Student: How does a binder grip a site made largely of greasy side chains, with charged residues and exposed backbone around them? The target is a redoxin domain-containing protein from leotiomyceta, possibly just one domain of it.

Target: MAEELGVGKSLVIGVPAAFSPGCSNSHIPGFMNHSRIKDAGNVFVVTVNDAFVTKAWAENLDPDGSSGFRFIGDPACTFTKALDLDFDGTAIFGNERSKRYALLVEDGKVKQAFVEPDNTGIDVSAAEKVLG

Starting nanobody, numbered sequentially: QVQLVESGGGLVQAGGSLRLSCAASGFTGIVWRMEWYRQAPGKEREGIARISLIGHGTRYADSVKGRFTISRDNAKNTVYLQMNSLKPEDTAVYYCNVIVILYGLGVDDYWGQGTQVTVSA

Structure prediction before any mutation:
């Protein structure tokens, strides 16, 4: 199936940590509840956590699965490092983590990228900035 | 299939300049990051410059900072290396490497066959 980034619209959201207060209480819910989220196409949420933590987090945020968001673990930081969107999170998280970001993708092309300059803040990558 | 075609190598006198290019074609994903490596005879391959699709992601090895400049043309999926103030120590085979984010969110990388740069005293 060729529904991923190659055809149509997608939104890729990277976050520093599953279950962290910013990610769980503000950033991801902002997208889930946004009036224009349906216009974003396929939504992927990526975090440098193992699949067990990521699945538990997804169920905590979206217990009935109604959002349609796909939560993806990047436990080795491989995807995140390939994007050059990793940062040294050792002081807070004990390992390398994802910067907070959002990518608007259409027909296999990145149209816009919103990357937090301080790595973890919620400003330029917030749902109201990305979706209007 | 992804193909990388390197060009611009050759023989040049010390103090001279060369511009290398590497064109990526046949890809089935997003060419996210493009890099230059070099390998001198008897030495390990060394990463010397890289550039990412987004952000301010140019990085250089200390041995080339201030002399080499990496750039990319996203419309042509081509990466360039402008090499100025060349020294005999820059003599090596230069390789491009590209990192592709596959449409299925996988990651893959590809290498060129290399182009020779020779800097004479």
């Amino acid at each position: 199936m060729a529904e991923e980034l190659g055809v149509g619209k997608s939104l890729v959201i990277g976050v520093p940590a599953a279950f962290s207060p910013g990610c769980s209480n503000s950033h991801i819910p902002g997208f889930m509840n946004h009036s224009r989220i349906k216009d974003a196409g396929n939504v992927f949420v990526v975090t440098v956590n193992d699949a067990f933590v990521t699945k538990a987090w997804a169920e905590n945020l979206d217990p009935d699965g109604s959002s349609g968001f796909r939560f993806i673990g990047d436990p080795a930081c491989t995807f995140t490092k390939a994007l050059d969107l990793d940062f040294d999170g050792t002081a807070i998280f004990g390992n390398e983590r994802s910067k907070r970001y959002a990518l608007l993708v259409e027909d296999g092309k990145v149209k816009q990228a919103f990357v937090e300059p301080d790595n973890t803040g919620i400003d330029v990558s917030a749902a109201e900035k990305v979706l209007g | 299939q992804v193909q990388l075609v390197e060009s611009g190598g050759g023989l040049v006198q010390a103090g001279g300049s060369l511009r290398l290019s590497c064109a990526a074609s046949g890809f089935t994903g997003i060419v996210w990051r493009m890099e230059w490596y070099r390998q001198a005879p008897g030495k390990e391959r060394e990463g010397i410059a890289r550039i990412s699709l987004i952000g301010h992601g140019t990085r250089y090895a200390d041995s080339v900072k201030g002399r080499f400049t990496i750039s990319r043309d996203n419309a042509k999926n081509t990466v360039y290396l402008q090499m100025n103030s060349l020294k005999p120590e820059d003599t090596a085979v230069y390789y491009c490497n590209v990192i592709v984010i596959l449409y299925g969110l996988g990651v893959d990388d590809y290498w060129g066959q290399g182009t020779q740069v020779t800097v004479s005293a």

Tutor: It has to cover the hydrocarbon while giving the polar groups partners. The nanobody's CDR3 lies against the target's L5, F44, F79, A82 and L83, while its R33, R50 and S52 engage the target's D84. Every structure and binding change here is a computed prediction, not an observation.

Student: Take the starting design as the reference, our running best. True or false: Y103R, in CDR3, changes predicted binding very little.

Tutor: False; it deteriorates sharply. The binder's Y103 rests on the target's L5, G6 and G108 and forms a backbone hydrogen bond with L5. The mutant has no reliable pose, but a flexible, charged arginine probably replaces that flat ring poorly.

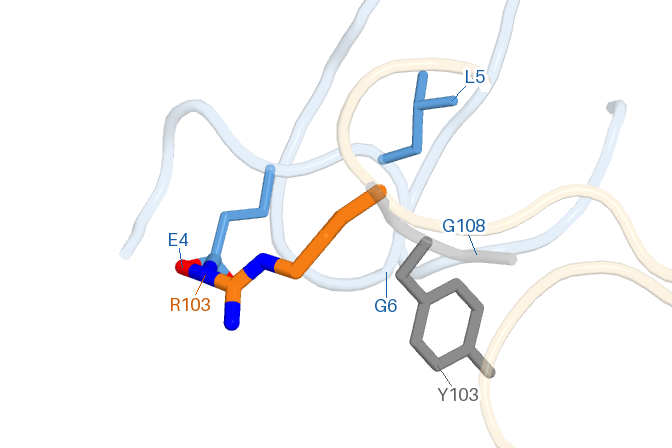
Y103R near target E4, L5, G6 and G108, with the old side chain gray, the new one orange and target residues blue. These views use one predicted model apiece and draw its polar contacts as dashes; the text counts only contacts that most of the models share.

Student: Give a verdict on Y103W with G104H: tighter, looser or the same?

Tutor: Looser, by prediction. Tryptophan keeps the tyrosine's contacts and adds packing and a hydrogen bond with the target's E3. Histidine grazes the target's E4, where glycine had no steady contact. Elsewhere, binder I30 gains target V110, but binder S52 loses its hydrogen bond to D84. That loss may matter, though neither mutation can be blamed alone.

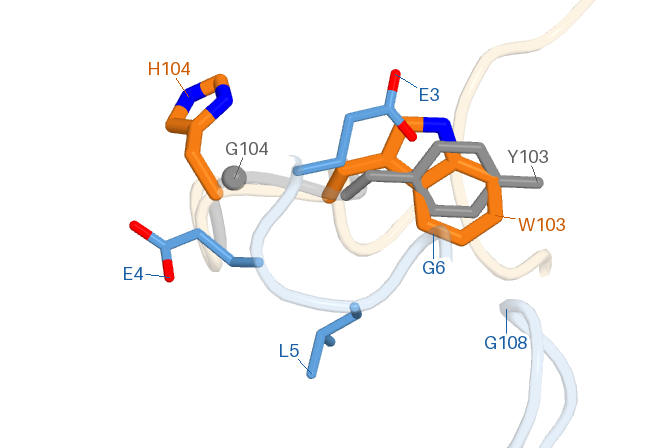
Y103W and G104H beside target E3, E4, L5, G6 and G108.

Student: Does S52N with L105G improve affinity?

Tutor: No, predicted affinity drops steeply, and the complex cannot be placed with confidence. In the reference, S52 in CDR2 hydrogen-bonds to the target's D84, and L105 in CDR3 nestles against target L5, F44 and F79. Glycine would leave that greasy patch uncovered, a plausible cause, but the two mutations are not separated.

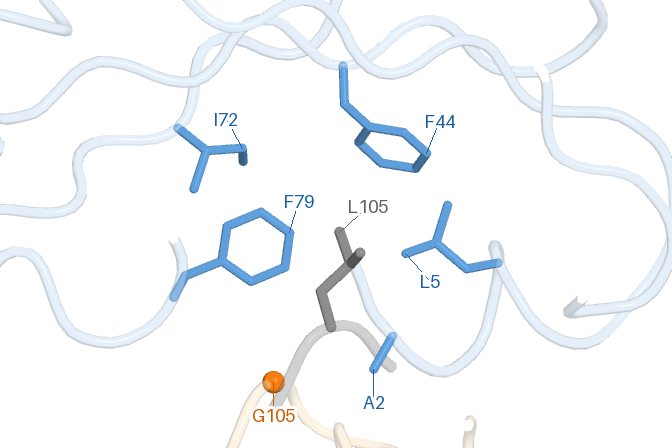
L105G among target A2, L5, F44, I72 and F79.

Student: True or false: I99Q makes little difference.

Tutor: False; modelled binding is far weaker. I99, in CDR3, touches the target's A82, whose methyl group offers an amide nothing to bond with. The mutant's pose is uncertain, so that mismatch is an inference.

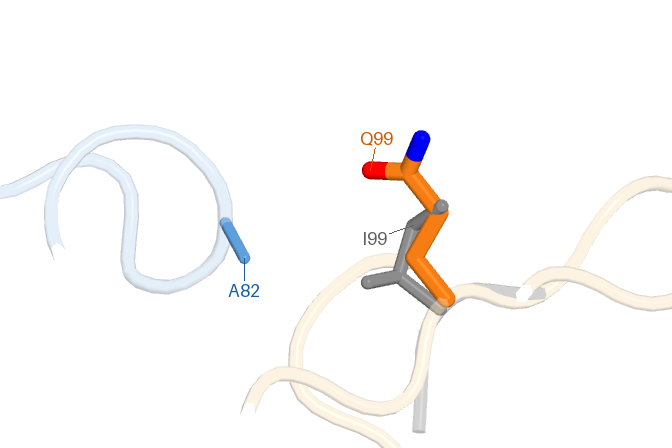
I99Q laid onto the reference pose, next to target A82.

Student: Your verdict on R50S with G104L?

Tutor: Much looser in the prediction, with no dependable pose. Serine cannot reproduce the salt bridge from R50, in CDR2, to the target's D84. G104 has no steady contact, but leucine could alter how its loop bends. Either or both may be responsible.

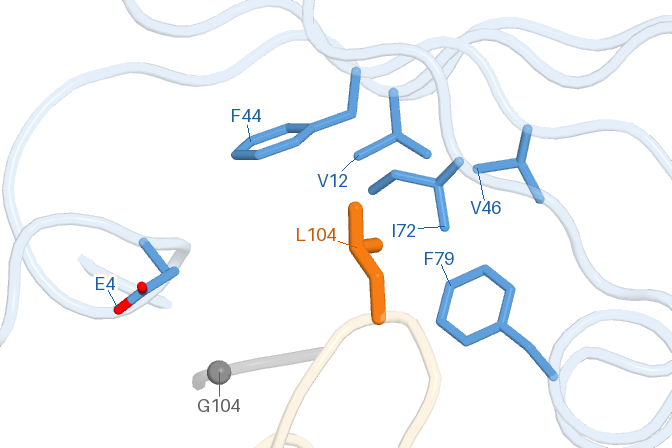
G104L laid onto the reference pose, with target E4, V12, F44, V46, I72 and F79.

Student: Does I54L, in CDR2, raise affinity?

Tutor: No, computed affinity falls a long way. I54 sits against the target's A113, and the leucine version finds no convincing pose. The two side chains are equally large and similarly greasy, so perhaps the position of the branch matters. That contact hardly explains so large a loss.

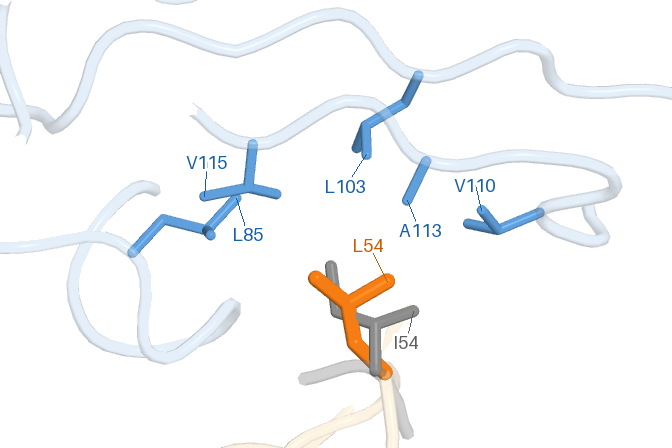
I54L facing target L85, L103, V110, A113 and V115.

Student: True or false: I101Y leaves binding much as it is.

Tutor: False; predicted binding deteriorates greatly. I101, in CDR3, fits against F79 and L83 on a target helix. No trustworthy pose emerges for tyrosine, whose long ring and hydroxyl may not suit a spot that takes a compact hydrocarbon.

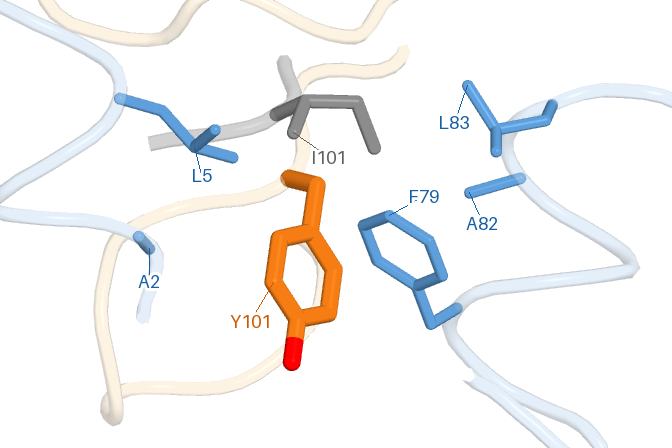
I101Y with target A2, L5, F79, A82 and L83.

Student: Tighter, looser or the same with I54F and L105S?

Tutor: Far looser, as modelled, and the pose is unresolved. Phenylalanine brings a bulky ring to where isoleucine meets the target's A113, while serine puts a small polar group where leucine covers target L5, F44 and F79. Both could hurt, and their shares are unknown.

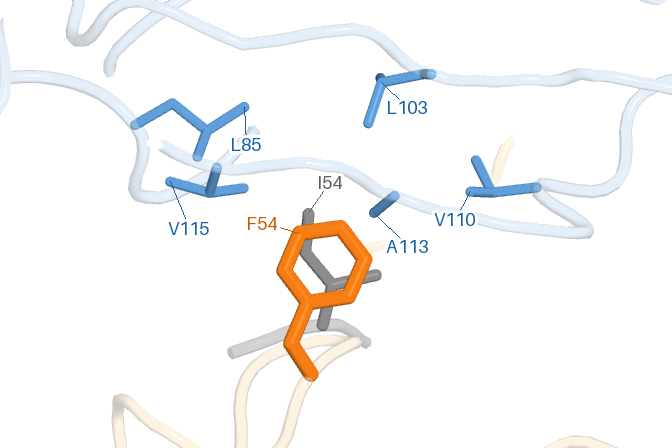
I54F near target L85, L103, V110, A113 and V115.

Student: Does I101R improve affinity?

Tutor: No, predicted affinity drops, though less drastically than with tyrosine. Isoleucine's contacts with target F79 and L83 again give way to an uncertain pose. Both replacements are longer and more polar, which suggests a preference for something compact and nonpolar.

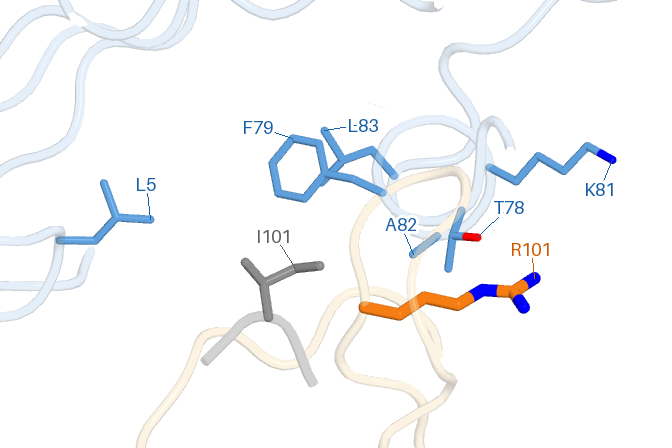
I101R laid onto the reference pose, with target L5, T78, F79, K81, A82 and L83.

Student: True or false: S52N with D109E has little effect.

Tutor: False; predicted binding improves, and this mutant becomes the reference. Asparagine keeps the hydrogen bond to the target's D84, though not serine's packing there. Position 109, in CDR3, has no steady contact with either acid. Elsewhere, binder R33 now packs against D84, and I30 gains the target's V110 as W32 loses it. The amide may suit D84 better, but this pair alone cannot establish that.

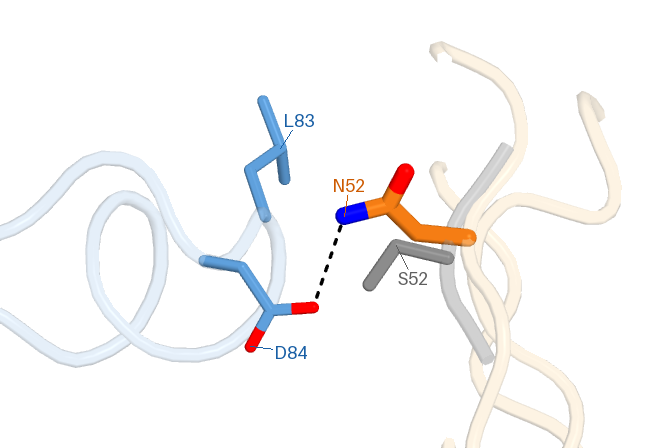
S52N beside target L83 and D84.

Student: What is the verdict on N52S, keeping E109?

Tutor: Looser, according to the prediction. Asparagine's hydrogen bond to the target's D84 goes, and serine only brushes that residue, although binder I54 picks up target L85. This isolates position 52: with E109 present, asparagine is preferred, perhaps because it reaches the carboxylate more easily. It also points to L105G as the likelier problem in the earlier pair. N52 stays.

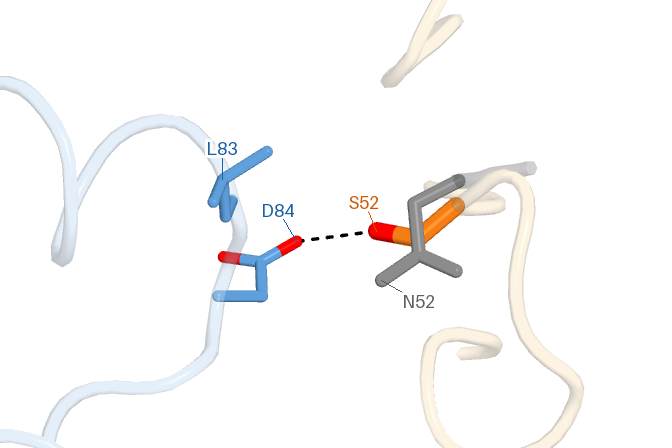
N52S beside target L83 and D84.

Student: Does G104N raise affinity?

Tutor: Yes, computed affinity improves, and N104 joins the reference. Glycine just grazes the target's E4 in the preceding design, asparagine has no steady contact, and binder R33 loses its packing against D84. The contacts do not explain the gain. Asparagine can adopt turn conformations typical of glycine while being less flexible, so it might steady CDR3, but that is conjecture.

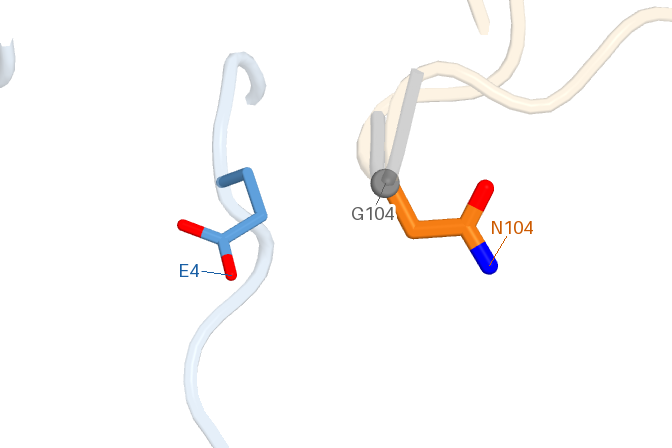
G104N near target E4.

Student: True or false: Y103N barely changes binding.

Tutor: False; modelled binding deteriorates. In this reference, tyrosine covers the target's E3, L5, G6 and G108, with backbone hydrogen bonds to E4 and L5. Asparagine trades all that for a hydrogen bond to the backbone of G6, apparently too little to repay the lost surface.

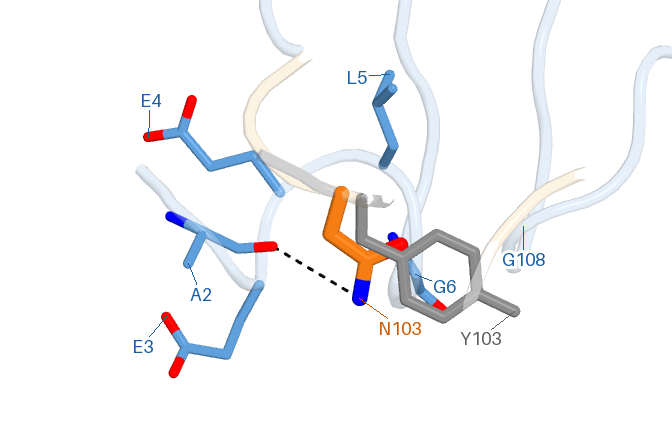
Y103N with target A2, E3, E4, L5, G6 and G108.

Student: And the verdict on I51V?

Tutor: About the same, by prediction. Neither side chain at this CDR2 position makes steady contact with the target, so trimming one carbon probably goes unfelt at the interface. The reference keeps I51.

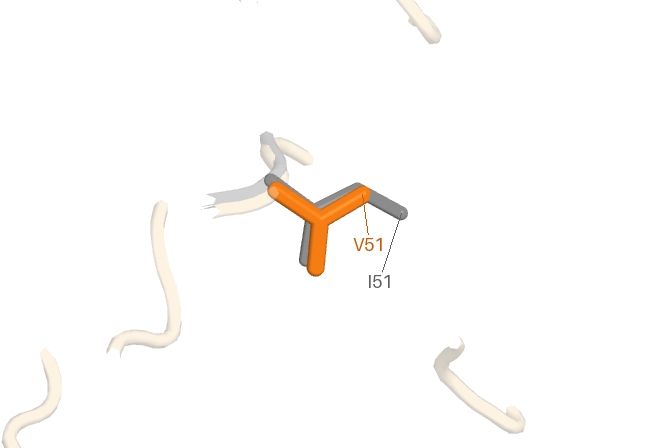
I51V, with no target residue close enough to be drawn.

Student: Does L105F improve affinity?

Tutor: Yes, predicted affinity improves, and this is the new reference. Phenylalanine keeps leucine's contacts with the target's L5, F44 and F79 and also reaches V12 and I72 on its strands. The larger ring seems to fill a hydrophobic pocket more completely, which fits the poor showing of the pairs carrying glycine or serine here.

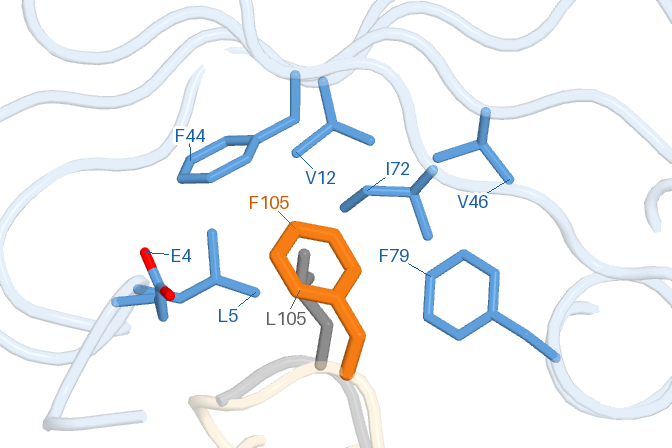
L105F among target E4, L5, V12, F44, V46, I72 and F79.

Student: True or false: Y103L in the binder changes binding very little.

Tutor: False; computed binding deteriorates severely. Leucine still touches the target's E3, L5 and G6, and its backbone bonds to E4 as well as L5, but tyrosine's contact with G108 is gone. Reaching G108 may matter, though the tryptophan mutant reaches it too and still loses. The contacts only partly account for a drop this large.

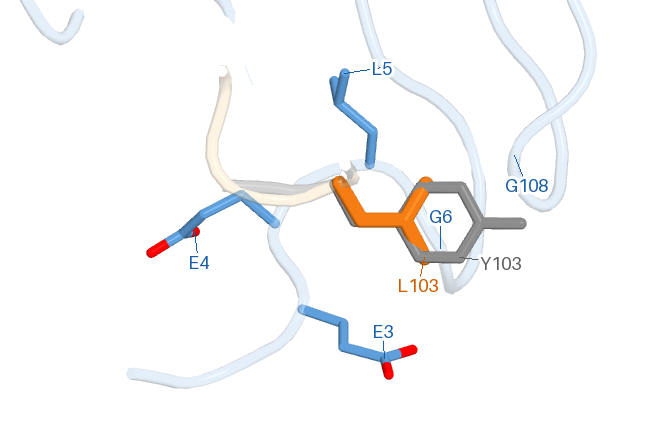
Y103L beside target E3, E4, L5, G6 and G108.

Student: Which design comes out best overall?

Tutor: The one carrying S52N, G104N, L105F and D109E. It is predicted to bind far better than the start, with moderate confidence in the modelled interface.

Final sequence: QVQLVESGGGLVQAGGSLRLSCAASGFTGIVWRMEWYRQAPGKEREGIARINLIGHGTRYADSVKGRFTISRDNAKNTVYLQMNSLKPEDTAVYYCNVIVILYNFGVDEYWGQGTQVTVSA

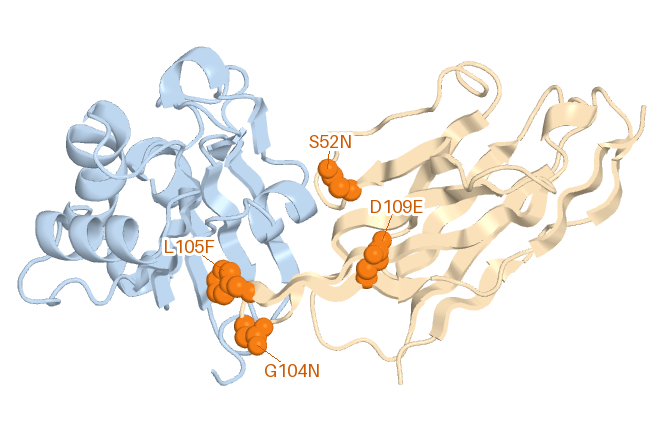
The final complex, with the target pale blue, the binder pale orange and side chains that differ from the start as orange spheres.

Student: So what does this target want from a binder?

Tutor: The predictions favor a closely fitted hydrophobic core. Binder position 105 does best with phenylalanine, in the pocket of target L5, V12, F44, I72 and F79. Isoleucine is preferred at 99 and 101, against the helix bearing F79, A82 and L83, and at 54, against L85 and A113. Tyrosine at 103 suits the target's N-terminal loop and G108 better than any alternative tried.

At the polar edge, they favor asparagine at 52, bonding to the target's D84 alongside the salt bridges from binder R33 and R50. Binder W32 and R33 also hydrogen-bond to the target's backbone, though neither is tested by mutation. Asparagine at 104 helps without steady contact, and E109 has no demonstrated benefit of its own.

The predictions argue against polar or charged replacements at 99 and 101, reshaping 54, losing the tyrosine at 103 and, from paired mutations only, shrinking 105 or removing R50. Extra contacts do not guarantee a gain, and even a swap between similar greasy side chains can be costly.